The target is a phosphoesterase from Eubacteriales, possibly a single domain of it: MKLYYDFHIHSALSPCGDDDMTPNNIVNMSILKGLDAIAVTDHNNAANCEACVELGRRNGIIVVPGMEVQTKEEVHVLCLFKTIEKVKSFEAELYKHFEWIPNSEELLGRQLIFDENDELKGEEKRLLIHSVDLSIYALVELAHSHEGLAIPAHIERKAFSLIANLGFLPPDLKVDALELSKMTAHEKFTAKNPMYRNYRFISNSDAHYLHDISERENWLEVDEKNIESIFKTLGRSSKGGLK

The starting nanobody, numbered sequentially along its chain: EVQLLESGGGLVQAGDSLRLSCAASGRTSKIYVDGWFRQAPGKEREFVAAIRVVNGKTYYADSVKGRFTISRDNAKNTVYLQMNSLKPEDTAIYYCAAQPLPGLEDPTDPEDYDYWGQGTQVTVSS

In silico complex, binder last:
């Protein structure tokens, strides 16, 4: 069956995310767009995932906890987990490699944390939009050791991407899938880059504003509409990012 | 809502220096990358330099590397382009540009910048 998804959404926790990207607004807009599953993947932090997961449970939409990690090589990688406990254990280990630099709200924007009622719980004072001190290899290994998925983001972009910073996907890097930008057709990309034809591709919005959350157009073929089937379809245990 | 204003252009001799400034105003949009582009008559707009606001990482076109320096004063929200050893080939209208997203796809691509200044003329005579 088709599961319609958007696994790359930034909340108001990301300083580049609009302040209206609150847990309720994200979940409600995703339901209006007819999505079956979403992931809120803020830069290097999962603090708004708990509210989003709870709202997903209440409203009948799957919310996958996760984050978008920036590696030492300045590559963005989506790290997705089945539970809040798993993403929090991953975050705790990640943060041993993440320098504390103060956020400058006037320059960069606020980093807002909400509860499930969109009440402000606090602000993350540590700047989130910089690299952790882990290579992409170490990051993929860390995500897998916490039973997560590691999906290099927007791999064809000229900045913050695997291709821009490494030249190509190393064959020994055990990614679970590859993200292409929403403007890049999967067939056209693999026709021009046949070395990637055996990888699973996904496309997401990279939304920073509510209107940018994906339309009902990207889907996975799944056995059931649940988080277990998402992870089975994307999971490293099937092909390490290969179809 | 973000407005960019360039200054510091003018007429100089080959080998001279100029410093361009670009002041940003309007505080409702965030800026994560500043860029300088230039356009000579009858040519396409070309990349000159860019700087990331967060970590100060810089990018330069090969034609200006070693001669031009981009810098930023975060307190004044102002970006600078120091142009040394100017050549007649550097004659152009210089534009500053800004990108509001930290996930900028290509700091060298003008289509990745949302905000643009009006431009300032730089003329280098031989």
């Amino acid at each position: 069956m088709k599961l319609y998804y958007d696994f790359h959404i930034h909340s108001a926790l990301s300083p580049c995310g609009d302040d209206d990207m609150t847990p309720n607004n994200i979940v409600n807009m995703s339901i209006l767009k007819g999505l079956d599953a979403i992931a809120v993947t803020d830069h290097n932090n999962a603090a708004n995932c708990e509210a989003c997961v709870e709202l997903g449970r209440r409203n009948g939409i799957i919310v996958v906890p996760g984050m978008e990690v920036q590696t030492k090589e300045e590559v963005h990688v989506l790290c997705l987990f089945k539970t809040i406990e798993k993403v929090k254990s991953f975050e705790a280990e990640l943060y041993k490699h993440f320098e504390w630099i103060p956020n400058s709200e006037e320059l960069l924007g606020r980093q807002l944390i909400f509860d499930e009622n969109d009440e402000l719980k606090g602000e993350e004072k540590r700047l989130l939009i910089h690299s952790v001190d882990l290579s992409i290899y170490a990051l993929v290994e860390l995500a897998h050791s916490h039973e997560g998925l590691a999906i290099p983001a927007h791999i064809e972009r000229k900045a913050f991407s695997l291709i821009a910073n490494l030249g190509f996907l190393p064959p020994d890097l055990k990614v679970d899938a590859l993200e292409l930008s929403k403007m890049t057709a999967h067939e056209k990309f693999t026709a021009k880059n046949p070395m990637y034809r055996n990888y699973r591709f996904i496309s997401n919005s990279d939304a920073h504003y509510l209107h940018d959350i994906s339309e009902r157009e990207n889907w996975l073929e799944v056995d059931e509409k649940n988080i277990e089937s998402i992870f089975k379809t994307l999971g490293r245990s099937s092909k390490g990012g290969l179809k | 809502e973000v407005q960019l204003l360039e200054s510091g252009g003018g007429l100089v001799q080959a080998g001279d220096s100029l410093r361009l400034s670009c002041a940003a105003s309007g505080r409702t949009s965030k800026i994560y990358v500043d860029g300088w582009f230039r356009q000579a008559p009858g040519k396409e707009r070309e990349f000159v330099a860019a700087i990331r606001v967060v970590n100060g990482k810089t990018y330069y076109a090969d034609s200006v590397k070693g001669r031009f320096t981009i810098s930023r004063d975060n307190a004044k929200n102002t970006v600078y382009l120091q142009m040394n050893s100017l050549k007649p080939e550097d004659t152009a209208i210089y534009y500053c540009a800004a990108q509001p997203l930290p996930g900028l796809e290509d700091p060298t691509d003008p289509e990745d910048y949302d905000y643009w200044g009006q431009g300032t003329q730089v003329t280098v005579s031989s």

All structures and binding outcomes here are computational estimates, and none has been measured.

## Mutant 1: P102H

P102 in the binder's CDR3 rests against target C16 and I129. Histidine here is predicted to be helpful, and the mutant becomes the current lead. H102 keeps only the C16 contact, so the contacts do not explain the gain.

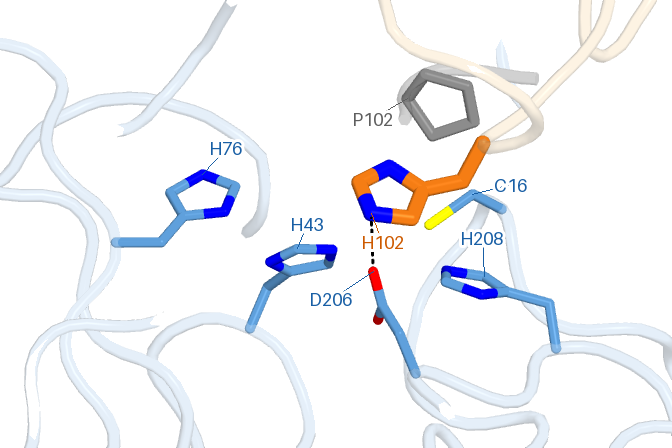
P102H near target C16, H43 and H208, with the old side chain gray, the new one orange and target residues blue. Only one of the repeated predictions is pictured each time, with dashes for its possible hydrogen bonds; only those that persist from model to model count as bonds in the text.

## Mutant 2: L101F + H102Y

Both CDR3 residues touch target C16. The mutant ranks about level with the current lead and is not kept. F101 meets target H208, while Y102 lies against C16, H43, H76, I129 and F160 and hydrogen bonds to Q70 and the I129 backbone. More contact alone brings no predicted advantage.

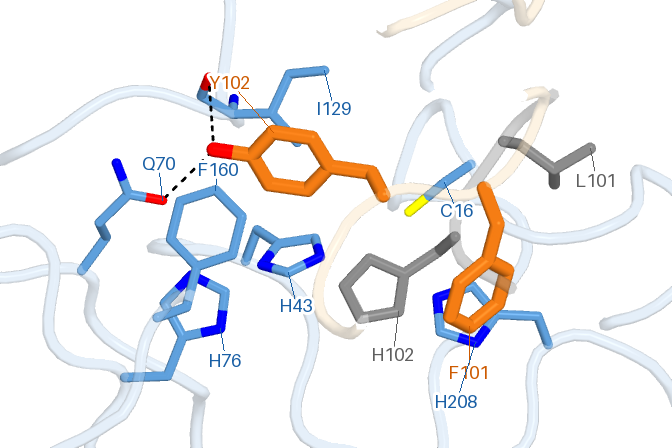
L101F + H102Y with target C16, H43, Q70, H76, I129, F160 and H208.

## Mutant 3: Y32F

Y32 in CDR1 hydrogen bonds to the target backbone at P15, C16 and L108, and touches C16, L108 and I129. The mutant is a poorer predicted binder. F32 contacts only target I129 and F160, and losing the hydroxyl's hydrogen bonds is the likely cost.

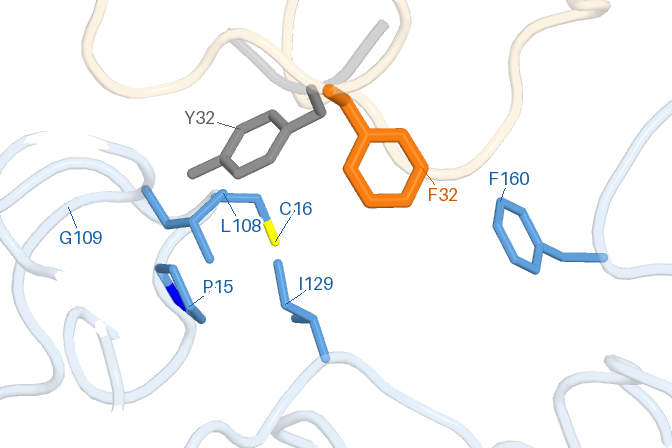
Y32F with target P15, C16, L108, I129 and F160.

## Mutant 4: H102D + L104M

In CDR3, H102 touches target C16, and L104 has no steady partner. The pair is expected to enhance affinity and is carried forward. D102 meets target H208 and flexible, nonpolar M104 settles on F160; either could be responsible. Binder Y32 also shifts onto F160, giving up its hydrogen bonds to P15 and C16.

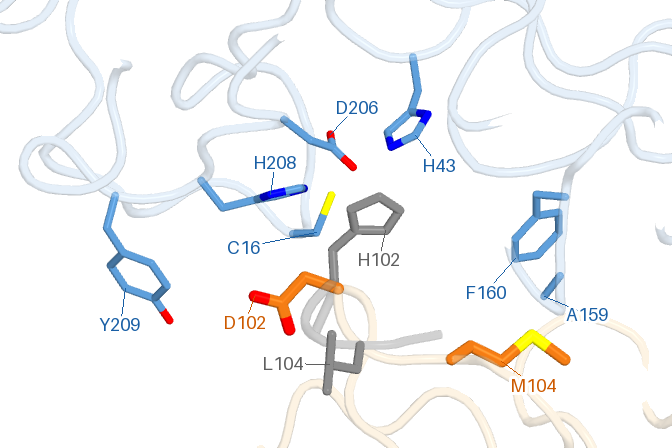
H102D + L104M with target C16, F160, H208 and Y209.

## Mutant 5: I31N + E105D

I31 in CDR1 grazes target L107 and L108. Binder E105 in CDR3 lies along target R157 and K158, forming a salt bridge to the first and a hydrogen bond to the backbone of the second. The predicted effect is strongly negative. No reliable pose emerges. Aspartate may be too short for these bonds, but I31N could also be the cause.

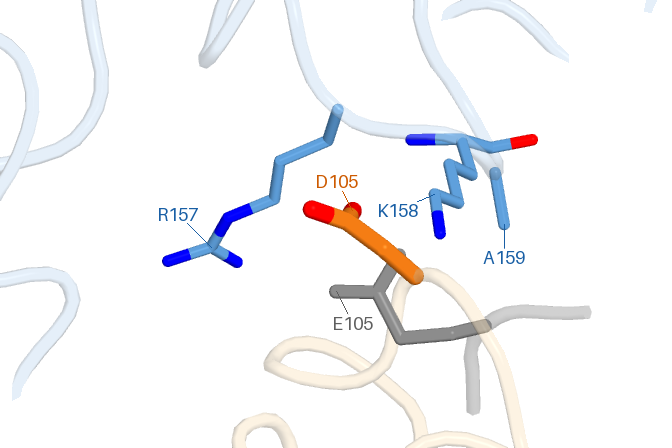
E105D with target R157, K158 and A159.

## Mutant 6: V33A

V33 in CDR1 makes no lasting target contact. The mutant ranks higher and becomes the current lead. A33 makes none either, but binder D102 gains a hydrogen bond to target Y209, K30 meets G109, and V53 meets L107, while a few other contacts fade. The smaller side chain may let the loops settle differently.

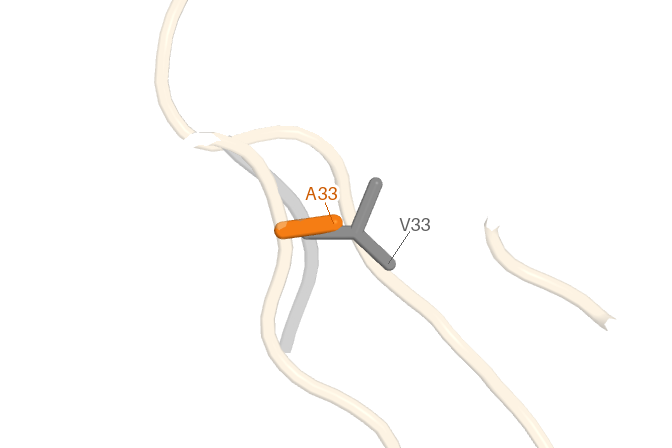
V33A, with no target residue close enough to draw.

## Mutant 7: M104W

Binder M104 rests on target F160 and makes a backbone hydrogen bond with R157. Tryptophan is predicted to be very harmful. It touches target H76, H154, R157, F160 and D206, hydrogen bonding to the last, but binder D102 and E105 lose their bonds to Y209 and K158. The bulky ring probably displaces CDR3.

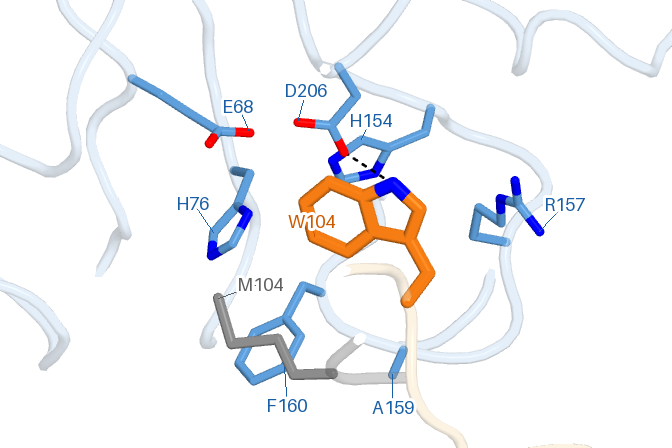
M104W with target H76, H154, R157, F160 and D206.

## Mutant 8: E105R

Binder E105 pairs with target R157 and bonds to the K158 backbone. The mutant ranks far lower. R105 only brushes target A159 and F160, and binder D102 loses H208 and Y209. A positive side chain is probably repelled by this basic loop.

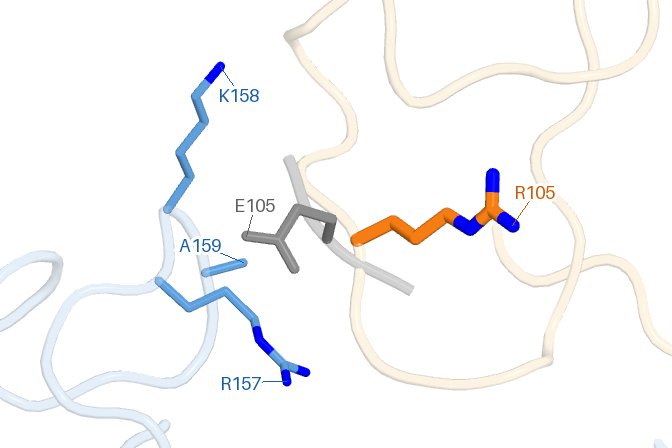
E105R with target R157, K158 and A159.

## Mutant 9: D102P + M104E

Binder D102 touches target H208 and hydrogen bonds to Y209, while M104 sits on F160. The pair is expected to reduce affinity sharply. P102 touches target C16 and H208 but loses the Y209 bond. E104 forms a salt bridge with R157 yet approaches the acidic E68 and D206, where repulsion may outweigh it. Binder E105 also lets go of K158.

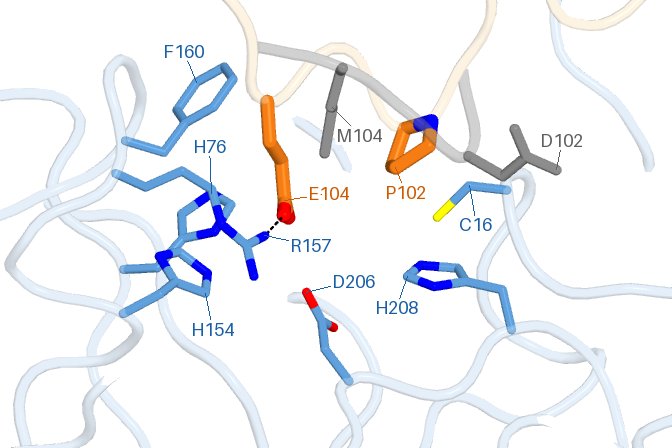
D102P + M104E with target C16, R157, F160, D206 and H208.

## Mutant 10: S29N + K30R

In CDR1, S29 skims target residues 105–107. K30 hydrogen bonds to the target backbone at P15 and G17, pairs main chains with L107, and touches G109. The mutations are predicted to be harmless, with no gain, and are not kept. N29 touches target L107, while R30 bonds to the backbone at C16, G17, L107 and L108. Arginine, another long, positive donor, seems to fill lysine's role.

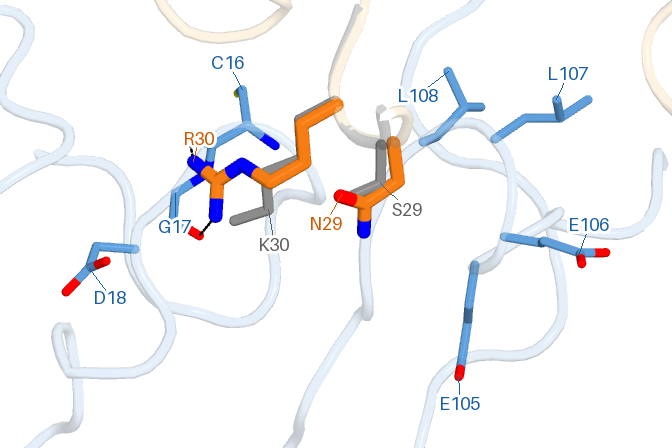
S29N + K30R with target C16, G17, L107 and L108.

## Mutant 11: V54A

V54 in CDR2 sits on the target's hydrophobic L108, L127 and I129. The predicted effect is neutral, and valine stays. A54 retains only L108, but binder V53 now touches it too, perhaps compensating.

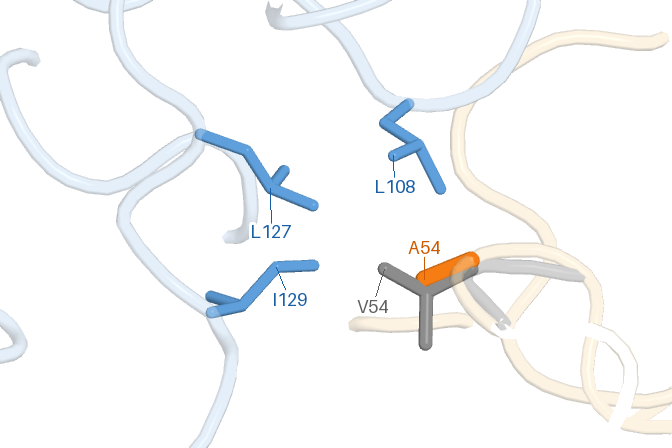
V54A with target L108, L127 and I129.

## Mutant 12: L101A + D112T

In CDR3, L101 covers target P15, C16 and I129, and D112 forms a salt bridge with K158. The mutant is a much poorer predicted binder. A101 reaches only C16, T112 has no steady partner, and binder K30, D102 and E105 each lose a hydrogen bond. Lost packing, the lost charge pair or both may loosen the interface.

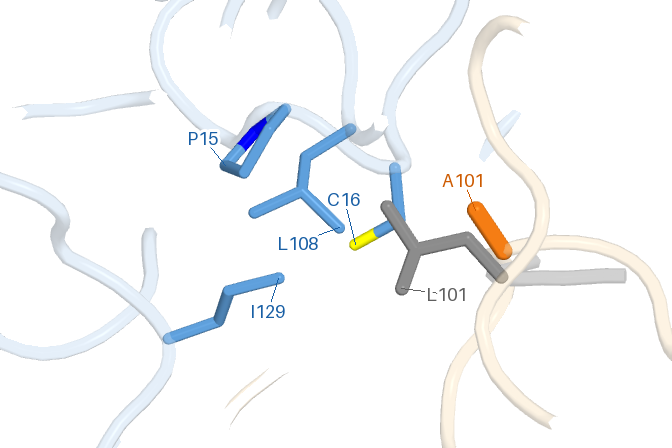
L101A with target P15, C16, L108 and I129.

## Mutant 13: K30Y + L101Y

Binder K30 bonds to the target backbone at P15 and G17, and L101 lies against P15, C16 and I129. This mutant ranks far below the current lead. Its pose is too uncertain to read, though two large rings may crowd the same target loop.

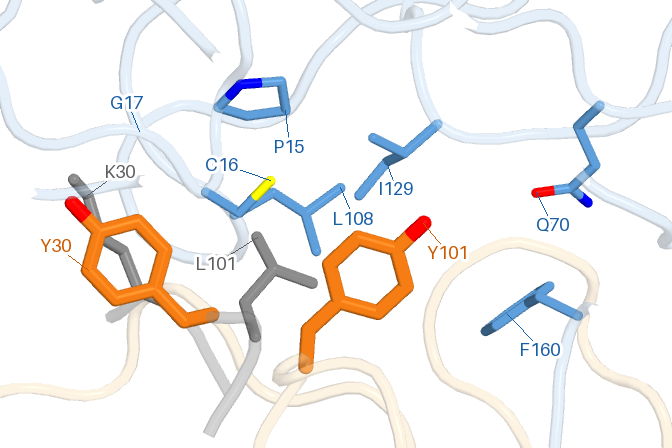
K30Y + L101Y with target P15, C16, G17 and I129.

## Mutant 14: K30H

Binder K30 bonds to both P15 and G17 of the target. Histidine is expected to reduce affinity greatly. H30 keeps the P15 and L107 bonds but misses G17, and binder E105 loses K158. A shorter, mostly neutral side chain probably suits these backbone carbonyls less well.

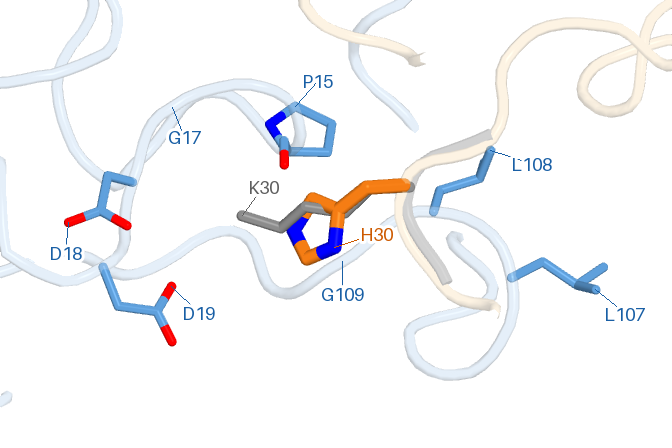
K30H with target P15, G17, L107, L108 and G109.

## Mutant 15: S29K

Binder S29 only skirts target residues 105–107. Lysine here is predicted to be harmful. K29 makes just a glancing contact with target Y209, and binder K30 loses its P15 and G17 bonds. The new lysine may pull its neighbor out of position.

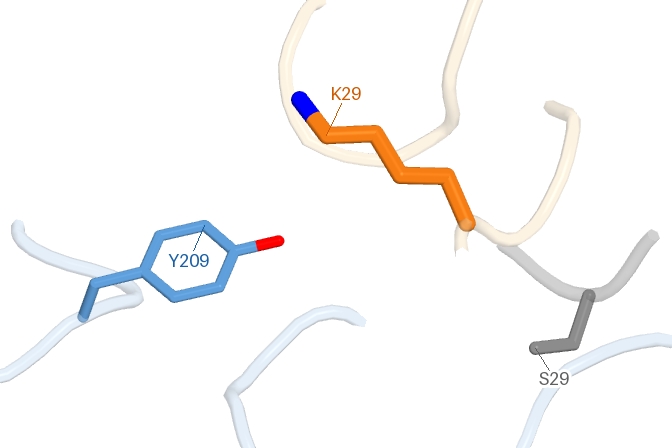
S29K with target Y209.

## Mutant 16: Y32F + N55D

Binder Y32 now touches only target F160, and N55 in CDR2 has no steady partner. The mutant is a better predicted binder and becomes the current lead. F32 stays on F160; unlike in mutant 3, there are no hydrogen bonds to the target to lose, which may explain the tolerance. D55 sits near the like-charged target E74. The contacts do not explain the gain, and neither mutation can be credited alone.

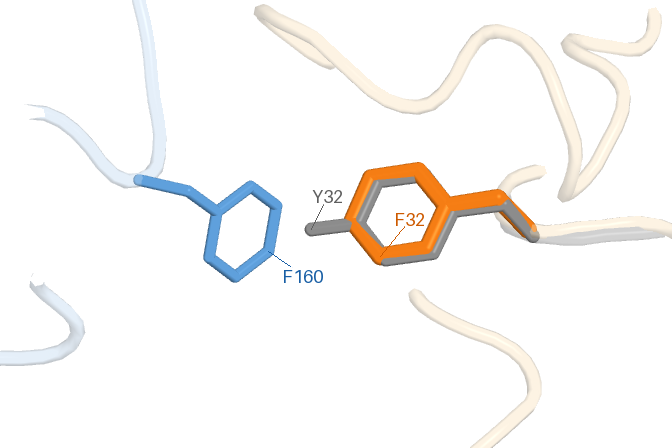
Y32F with target F160.

## Mutant 17: K30I + E105Y

Binder K30 holds the target backbone at P15, G17 and L107, while binder E105 lies along R157 and bonds to the K158 backbone. The predicted effect is severely negative. I30 has no steady contact, Y105 touches only R157, and binder D102 loses its Y209 bond. Removing two polar anchors is the likely cause.

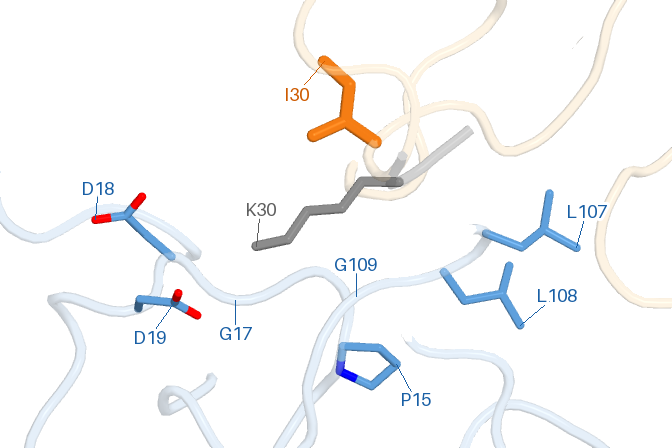
K30I with target P15, G17, L107 and G109.

## The overall lead

Mutant 16 ranks highest, far above the start, with a confidently predicted interface. It carries Y32F + V33A + N55D + P102D + L104M: EVQLLESGGGLVQAGDSLRLSCAASGRTSKIFADGWFRQAPGKEREFVAAIRVVDGKTYYADSVKGRFTISRDNAKNTVYLQMNSLKPEDTAIYYCAAQPLDGMEDPTDPEDYDYWGQGTQVTVSS

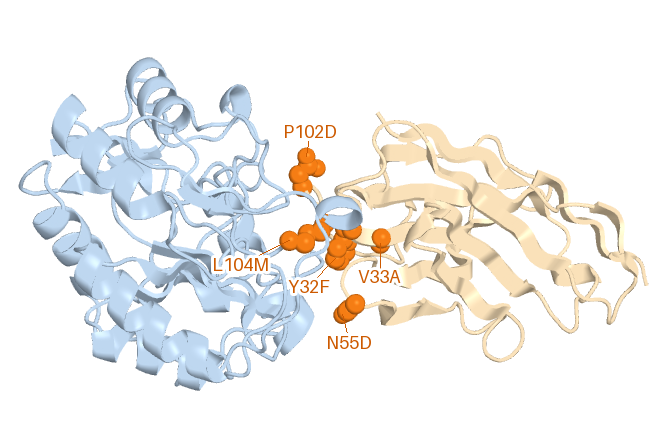
The final complex, with the target pale blue, the binder pale orange and side chains that differ from the start as orange spheres.

The predictions favor two charged anchors on the binder. Position 30 prefers a long, positive donor, lysine or apparently arginine, for the target backbone around P15–G17. Position 105 prefers glutamate against target R157 and K158, with binder D109 and D112 also pairing with K158.

Between these anchors, the favored design places L101 on target P15, C16 and I129, D102 against H208 and Y209, and M104 and F32 on F160. Alanine is favored over valine at binder position 33, while 54 tolerates either.

The predictions argue against histidine at 30, lysine at 29, arginine at 105, tryptophan at 104 and probably an acid at 104 too. They also disfavor removing the Y32 hydroxyl while it bonds to the target. Extra contacts are worth little in these models if they disturb the existing hydrogen bonds.